The target was a PAS domain-containing protein from Alphaproteobacteria.

Target sequence: MKTAIFPVTKADILNPSLKNLFMLWDEKKAGNRYPNRKDFSFADFRPWLGFLIICSVNHETQEIYPDLVGTQVVAWDGEDMTHKIMHPTRPSNFPTKILQPFYATLENGQPMMAVHTKPDIGGKLERLILPCAADDNLIDKMISAILPNPPMADFLKTNSLLHLMS

Starting minibinder: MSLEDYKKELDELLEEGKKELPEVPVPDALPYLQEIVIFFIGMQRETIRDLKGEEAEKEMEELVEEAKKFVKKVVKAAIELYEKKLAAQ

Predicted structure:
Amino acid sequence: MKTAIFPVTKADILNPSLKNLFMLWDEKKAGNRYPNRKDFSFADFRPWLGFLIICSVNHETQEIYPDLVGTQVVAWDGEDMTHKIMHPTRPSNFPTKILQPFYATLENGQPMMAVHTKPDIGGKLERLILPCAADDNLIDKMISAILPNPPMADFLKTNSLLHLMS
Amino acid sequence: MSLEDYKKELDELLEEGKKELPEVPVPDALPYLQEIVIFFIGMQRETIRDLKGEEAEKEMEELVEEAKKFVKKVVKAAIELYEKKLAAQ
């Protein structure tokens, strides 16, 4: 699997659903550098339910905590990141390809896209990562969504959500 | 956020999910409700992480017990709805 990571603006995002998420993030920002994650409600997130990751960031330890991981994310990533801890240099439970885009977002301080190309299965996974801060200039949360390209019509129907509940 | 505020958000999330269940096709009802529960648990995790020091530890068991109660309510509602929809087919 080949991964490309790059910063994005609204105009760079071609997937309509990811563009809408970027637009929501930009609206919540309200002229500040970053929106506060706590200004997003369940109703705001509903269109992406199942495709989301919401992370908390600890700047003292450089750890990232995936507090919310939708079941479609688990299906595409091939493992459940819930309860795992990302670290940039220490051994972790995370595949390097999953953590790199989140750390790139912290380093760049701006919206990032990660495109995962899987030649053997004939498609791409597009991961948008959006930084959030309660205090200006100190990113403490990240909102991310991952979607396939081309889209799959029965995406929700093929997940393994029920065993995550048990 | 206080425990009462947290409980209010949990109840609101469940009520929103219940409004959408009648419109969801039977094969999708449980997966959809599961995503709502996962979102709720994620918000709970985030809330616990945002609490600091001894406060977080003292409230952890209460938050876990409230989450367990919420999950049980959601599962019960999904089973009842699913059984009604299958019987109507």

Every structure and every change in binding here was computed by a model, and none was measured.

We began with Glu46→Lys and Arg49→Met in the binder's second helix. Glu46 had formed salt bridges with the target's Arg37, Lys38 and Lys141, while Arg49 had paired with target Asp67 and leaned on Tyr65. On this prediction, the substitutions would make binding far weaker. The model could not place the binder reliably, plausibly because one substitution put a positive charge among positive neighbours and the other removed the partner of Asp67.

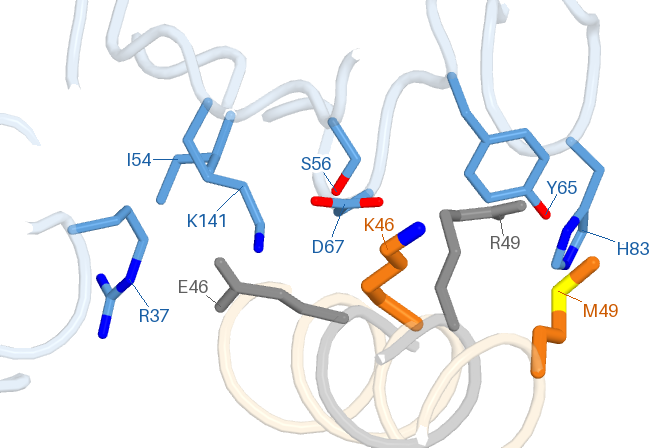
Glu46→Lys and Arg49→Met near target Arg37, Asp67 and Lys141, with old side chains gray, new ones orange and target residues blue. Only one of the repeated predictions is pictured each time, with dashes for its possible hydrogen bonds; some don't hold up in repeat predictions, and the text doesn't count them.

Next came Arg45→Leu and Arg49→Lys. Both binder arginines had engaged target Asp67, Arg45 through a hydrogen bond to its backbone. Once these were made, the binder was expected to grip much more loosely than the running best, still the starting design. No dependable pose emerged. Leucine's side chain cannot make that hydrogen bond, and lysine, though positive, may not reproduce arginine's geometry.

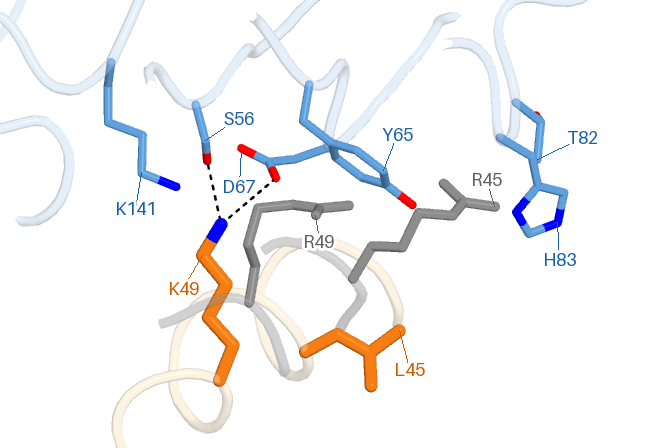
Arg45→Leu and Arg49→Lys beside target Tyr65, Asp67 and Thr82.

The third design combined Tyr32→Trp and Glu35→Asp. Binder Tyr32 had grazed target Arg46 and Leu49; Glu35 had rested against target Leu49, Gly50 and Leu161 and hydrogen-bonded to Thr71. The modelled interaction lost strength against the running best. Its pose was uncertain, but the shorter aspartate may have fallen short of Thr71, or tryptophan may have been too bulky.

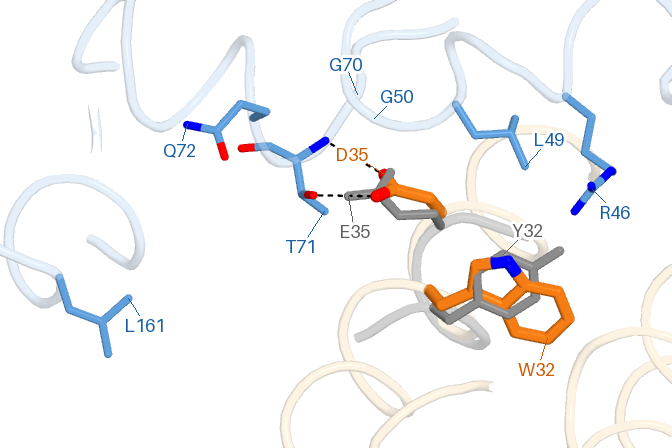
Tyr32→Trp and Glu35→Asp near target Arg46, Leu49 and Thr71.

Then we had Ile38→Phe and Gly42→Ile, also in the second helix. Ile38 had brushed target Leu68, Val69, Thr71 and Leu164, and Gly42 had just reached target Asp67 and Leu68. For this variant, the predicted strength of binding shrank sharply. There was no trustworthy complex to inspect. Both substitutions added bulk, so perhaps they held the helix away from the target's strand.

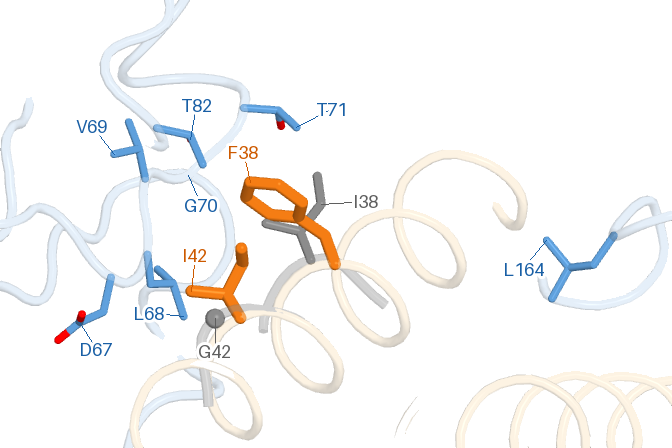
Ile38→Phe and Gly42→Ile facing target Asp67, Leu68, Val69 and Thr71.

Ile36→Met and Met43→Trp replaced binder residues that had lain against target Phe42 and Leu68, respectively. The predicted binding outlook was neutral. Met36 only skimmed Phe42, and Trp43 lightly touched target Arg37, Phe40, Phe42 and Leu68. Broader but looser hydrophobic contact may have made up for the lost packing.

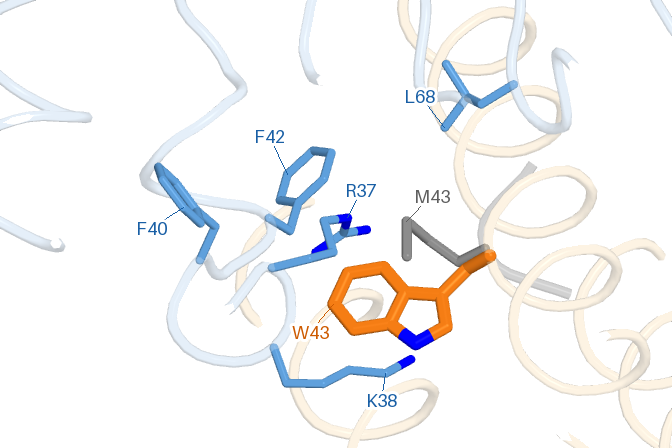
Met43→Trp among target Arg37, Phe40, Phe42 and Leu68.

Arg45→Lys and Arg49→Met returned to the binder arginines that held target Asp67. Predicted affinity went down steeply, and the binder found no convincing placement. Keeping a positive charge at position 45 was not enough in this pairing, which suggested that arginine's flat, hydrogen-bonding tip mattered at one or both sites.

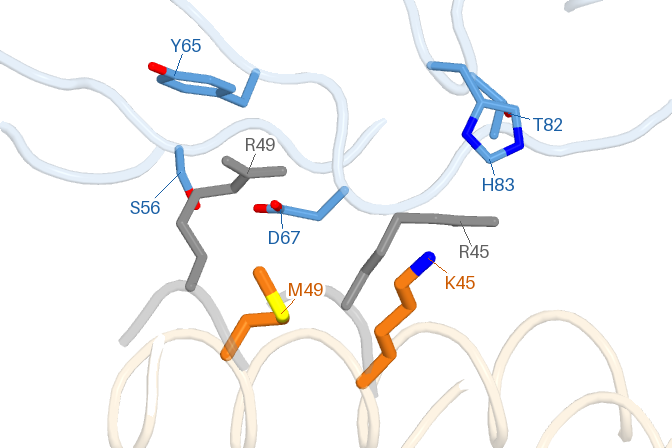
Arg45→Lys and Arg49→Met around target Tyr65 and Asp67.

The seventh design carried Asp28→Tyr and Ile38→Leu. Asp28, in a binder loop, had sat against target Lys157, and Ile38 had made its light contacts around target Val69. On this prediction, the pair would make binding weaker. With the pose unresolved, I could only suppose that losing an acid near Lys157, or moving the side-chain branch at position 38, spoiled the fit.

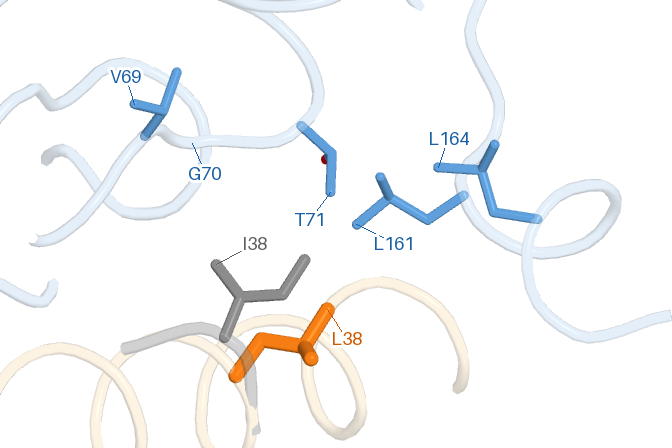
Ile38→Leu near target Val69, Thr71 and Leu164.

Pro31→Gln and Gln34→Phe lay early in the second helix, where the old residues had glanced off target Leu161 and Met165, respectively. With these in place, the binder was predicted to hold about as tightly as the running best. Gln31 hydrogen-bonded to target Thr71, and Phe34 settled against the same residue. Meanwhile, binder Glu20 lost its salt bridge to target Arg46, and binder Glu35 lost touch with Leu161, so gains and losses may have cancelled.

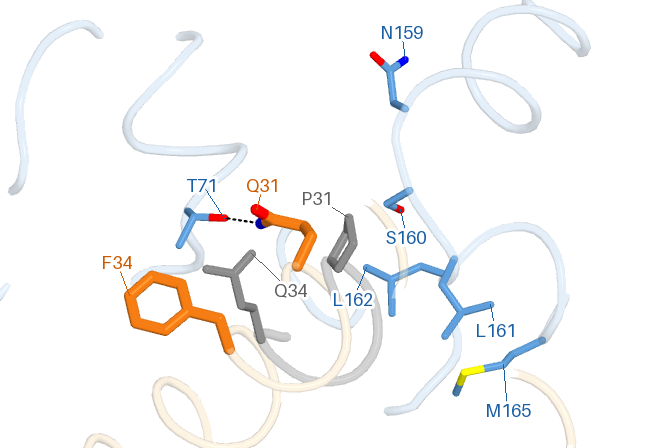
Pro31→Gln and Gln34→Phe near target Thr71, Leu161 and Met165.

Glu46→Tyr and Arg49→Val changed the binder residues that had bridged to the target's basic cluster and to Asp67. The computed interaction lost a great deal of strength against the running best, and gave no reliable pose. Neither new side chain was charged, so even without adding repulsion, giving up these salt bridges appeared costly.

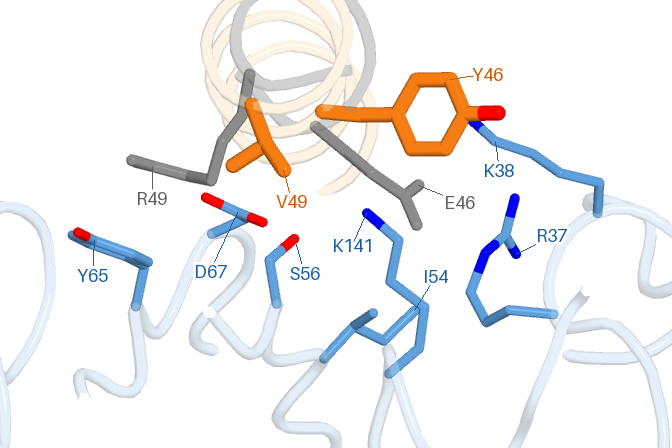
Glu46→Tyr and Arg49→Val, laid onto the earlier design's pose, near target Arg37, Lys38, Asp67 and Lys141.

In the tenth design, Glu35→Lys replaced the binder's hydrogen-bond partner for target Thr71, and Arg49→Gln its salt-bridge partner for Asp67. Predicted binding strength shrank greatly, again leaving the placement in doubt. Lysine cannot accept a hydrogen bond as glutamate does, and glutamine cannot form a salt bridge. Every design that replaced Arg49 had fared very poorly, though none changed it alone.

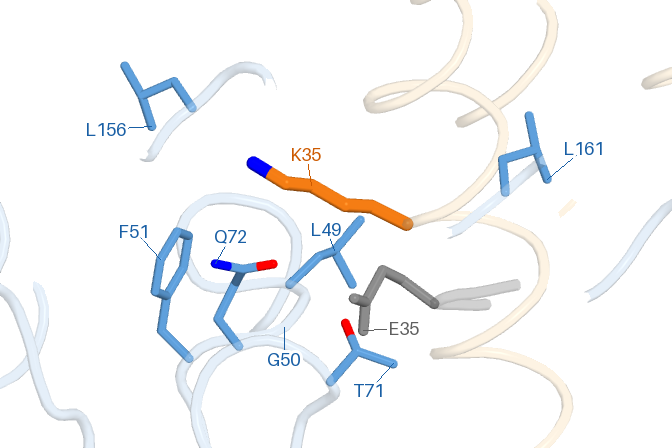
Glu35→Lys near target Leu49, Gly50, Thr71 and Leu161.

Tyr32→Phe and Ile38→Val revisited the binder's faint contacts around target Leu49 and Val69. The predicted outlook for binding was positive, and this became the running best. Phe32 now packed against Leu49, while Val38 lightly touched the target from Leu68 to Thr71. Binder Glu16 gained contact with target Ala43 and binder Arg45 with Thr82, although binder Glu46 packed less against Arg37 and Lys141. Dropping a hydroxyl beside a leucine and trimming position 38 may have let the helix seat better, but neither could be credited alone.

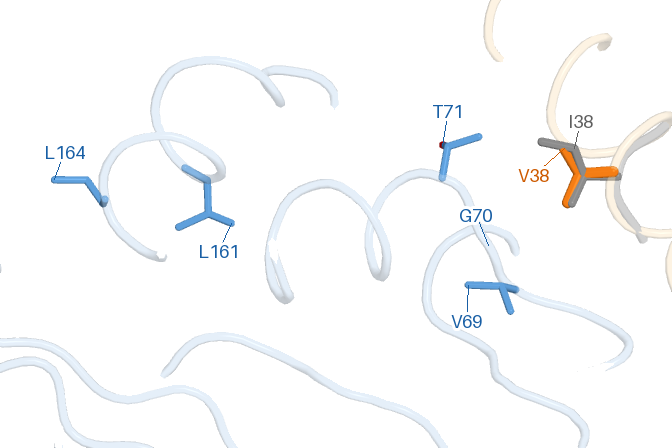
Ile38→Val beside target Val69, Gly70 and Thr71.

Onto that design went Glu83→Lys and Ala87→Glu, in the third helix, where neither old residue had lasting contact with the target. Predicted affinity went up, and both were carried forward. The new residues also stayed clear of the target, but the pose shifted. Binder Phe32 reached target Leu162 and Met165, and binder Phe40 met target Phe42, while binder Leu13 and Glu16 left it. The contacts did not explain how such remote substitutions acted; a stabilizing lysine–glutamate pair one helical turn apart was one possibility.

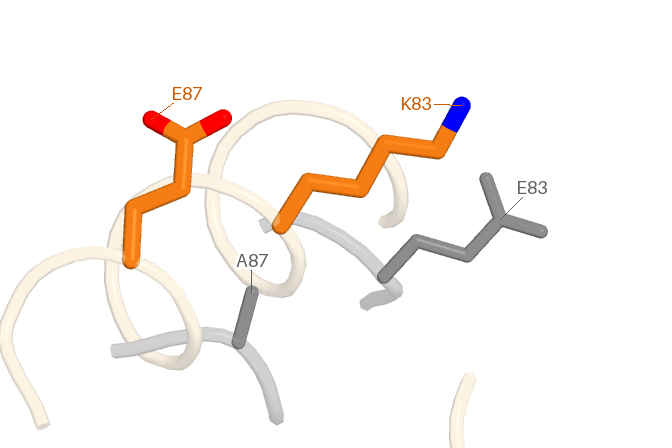
Glu83→Lys and Ala87→Glu, with the old binder laid onto the new pose and no target residue close enough to draw.

Gln34→Lys, in the second helix, and Lys52→Gly, in the following loop, changed residues with no persistent target contact in the running best. On this prediction, they would make binding much weaker. Lys34 grazed target Thr71, and Gly52 made no stable contact. Binder Glu46 came close to the like-charged target Asp67, binder Arg45 lost Thr82, and binder Ala77 lost Leu164. A more flexible loop may have unsettled the helices, though Lys34 could also have contributed.

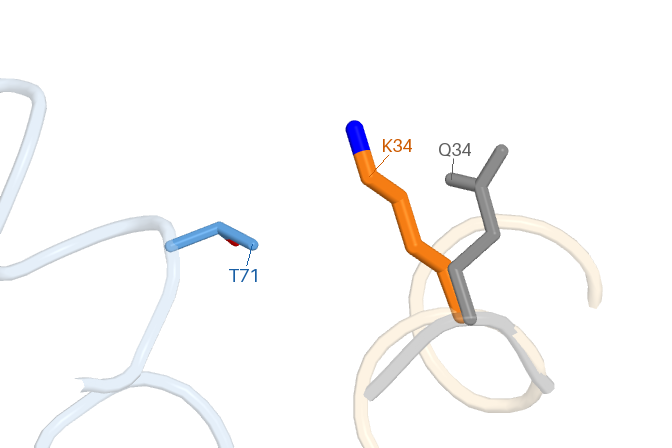
Gln34→Lys beside target Thr71.

Then came Leu51→Gln and Phe70→Glu. Leu51, in the same loop, had no regular target contact, whereas Phe70, in the third helix, had rested on target Phe42. Once these were made, the modelled binder gripped far more loosely than the running best. The pose moved, and neither new residue held the target. Binder Phe32 lost target Leu49, Leu161 and Leu162, a loss apparently not offset by binder Glu20 bridging to Arg46 or Gln34 meeting Ser160 and Leu161. Losing hydrophobic support within the binder may have been responsible.

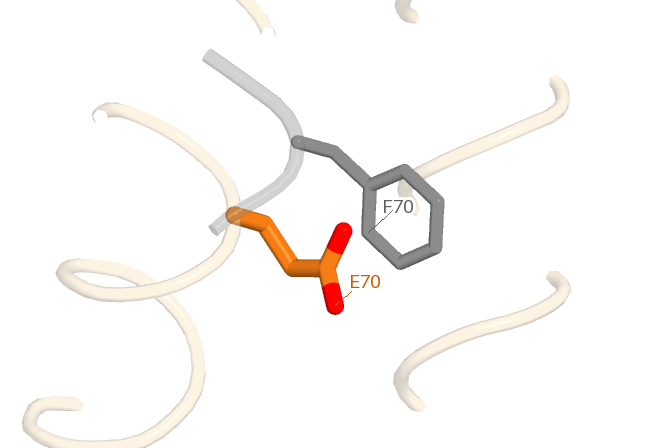
Phe70→Glu, with the old binder laid onto the new pose and no target residue near enough to draw.

Phe70→Glu was also paired with Ala88→Lys, again replacing the ring on target Phe42, along with an alanine away from the interface. This predicted interaction kept about the strength of the running best. Glu70 still lay against Phe42 and formed a salt bridge with target Arg46, while Lys88 stayed off the target and binder Glu46 lost its packing on Lys38. Glutamate could thus be tolerated here, pointing to Leu51→Gln, alone or in combination, as the likelier cause of the previous drop.

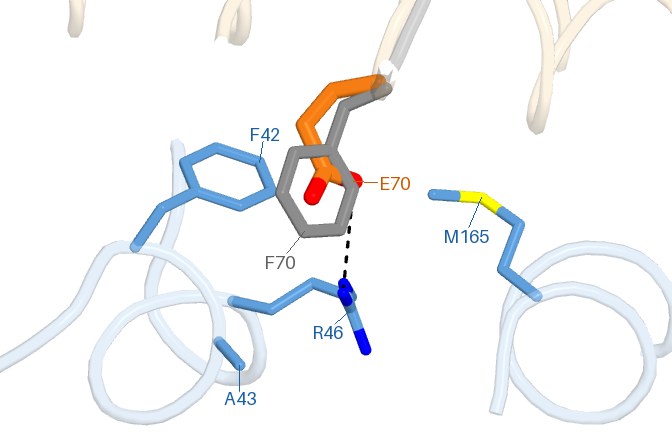
Phe70→Glu near target Phe42, Ala43 and Arg46.

The best design overall was the twelfth, carrying Tyr32→Phe, Ile38→Val, Glu83→Lys and Ala87→Glu. It was predicted to bind far better than the start, with a confidently modelled interface.

Final minibinder: MSLEDYKKELDELLEEGKKELPEVPVPDALPFLQEIVVFFIGMQRETIRDLKGEEAEKEMEELVEEAKKFVKKVVKAAIELYKKKLEAQ

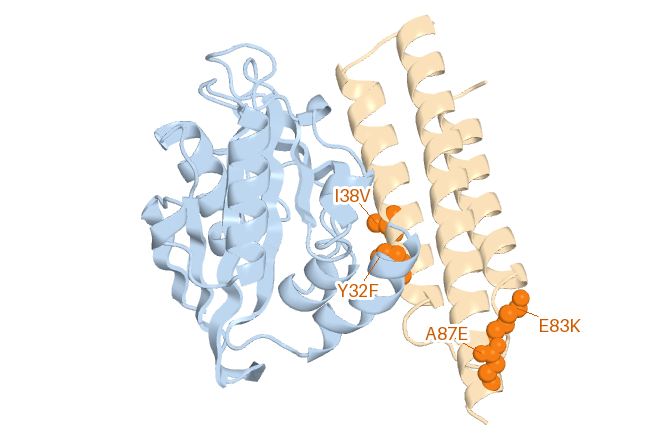
The final complex, with the target pale blue, the binder pale orange and side chains that differ from the start as orange spheres.

So what did this target want? The predictions favored a helix with matched charges at one end: arginines at binder positions 45 and 49 for target Asp67, and acids at 46 and 50 for target Arg37, Lys38 and Lys141. Further along, they favored glutamate at 35 for target Thr71, phenylalanine at 32 for target Leu49, Leu161, Leu162 and Met165, and compact residues at 38 and 42. Hydrophobic side chains at binder positions 36, 39, 40 and 43 covered the patch around target Phe42 and Leu68, and those at 74, 77 and 81 met target Leu161, Leu164 and Met165, though most of these were never varied. Since substitutions came in pairs, the lessons for single positions remained inferences. The predictions argued against disturbing the salt bridges, crowding the target's strand, or altering the loop at binder positions 51 and 52.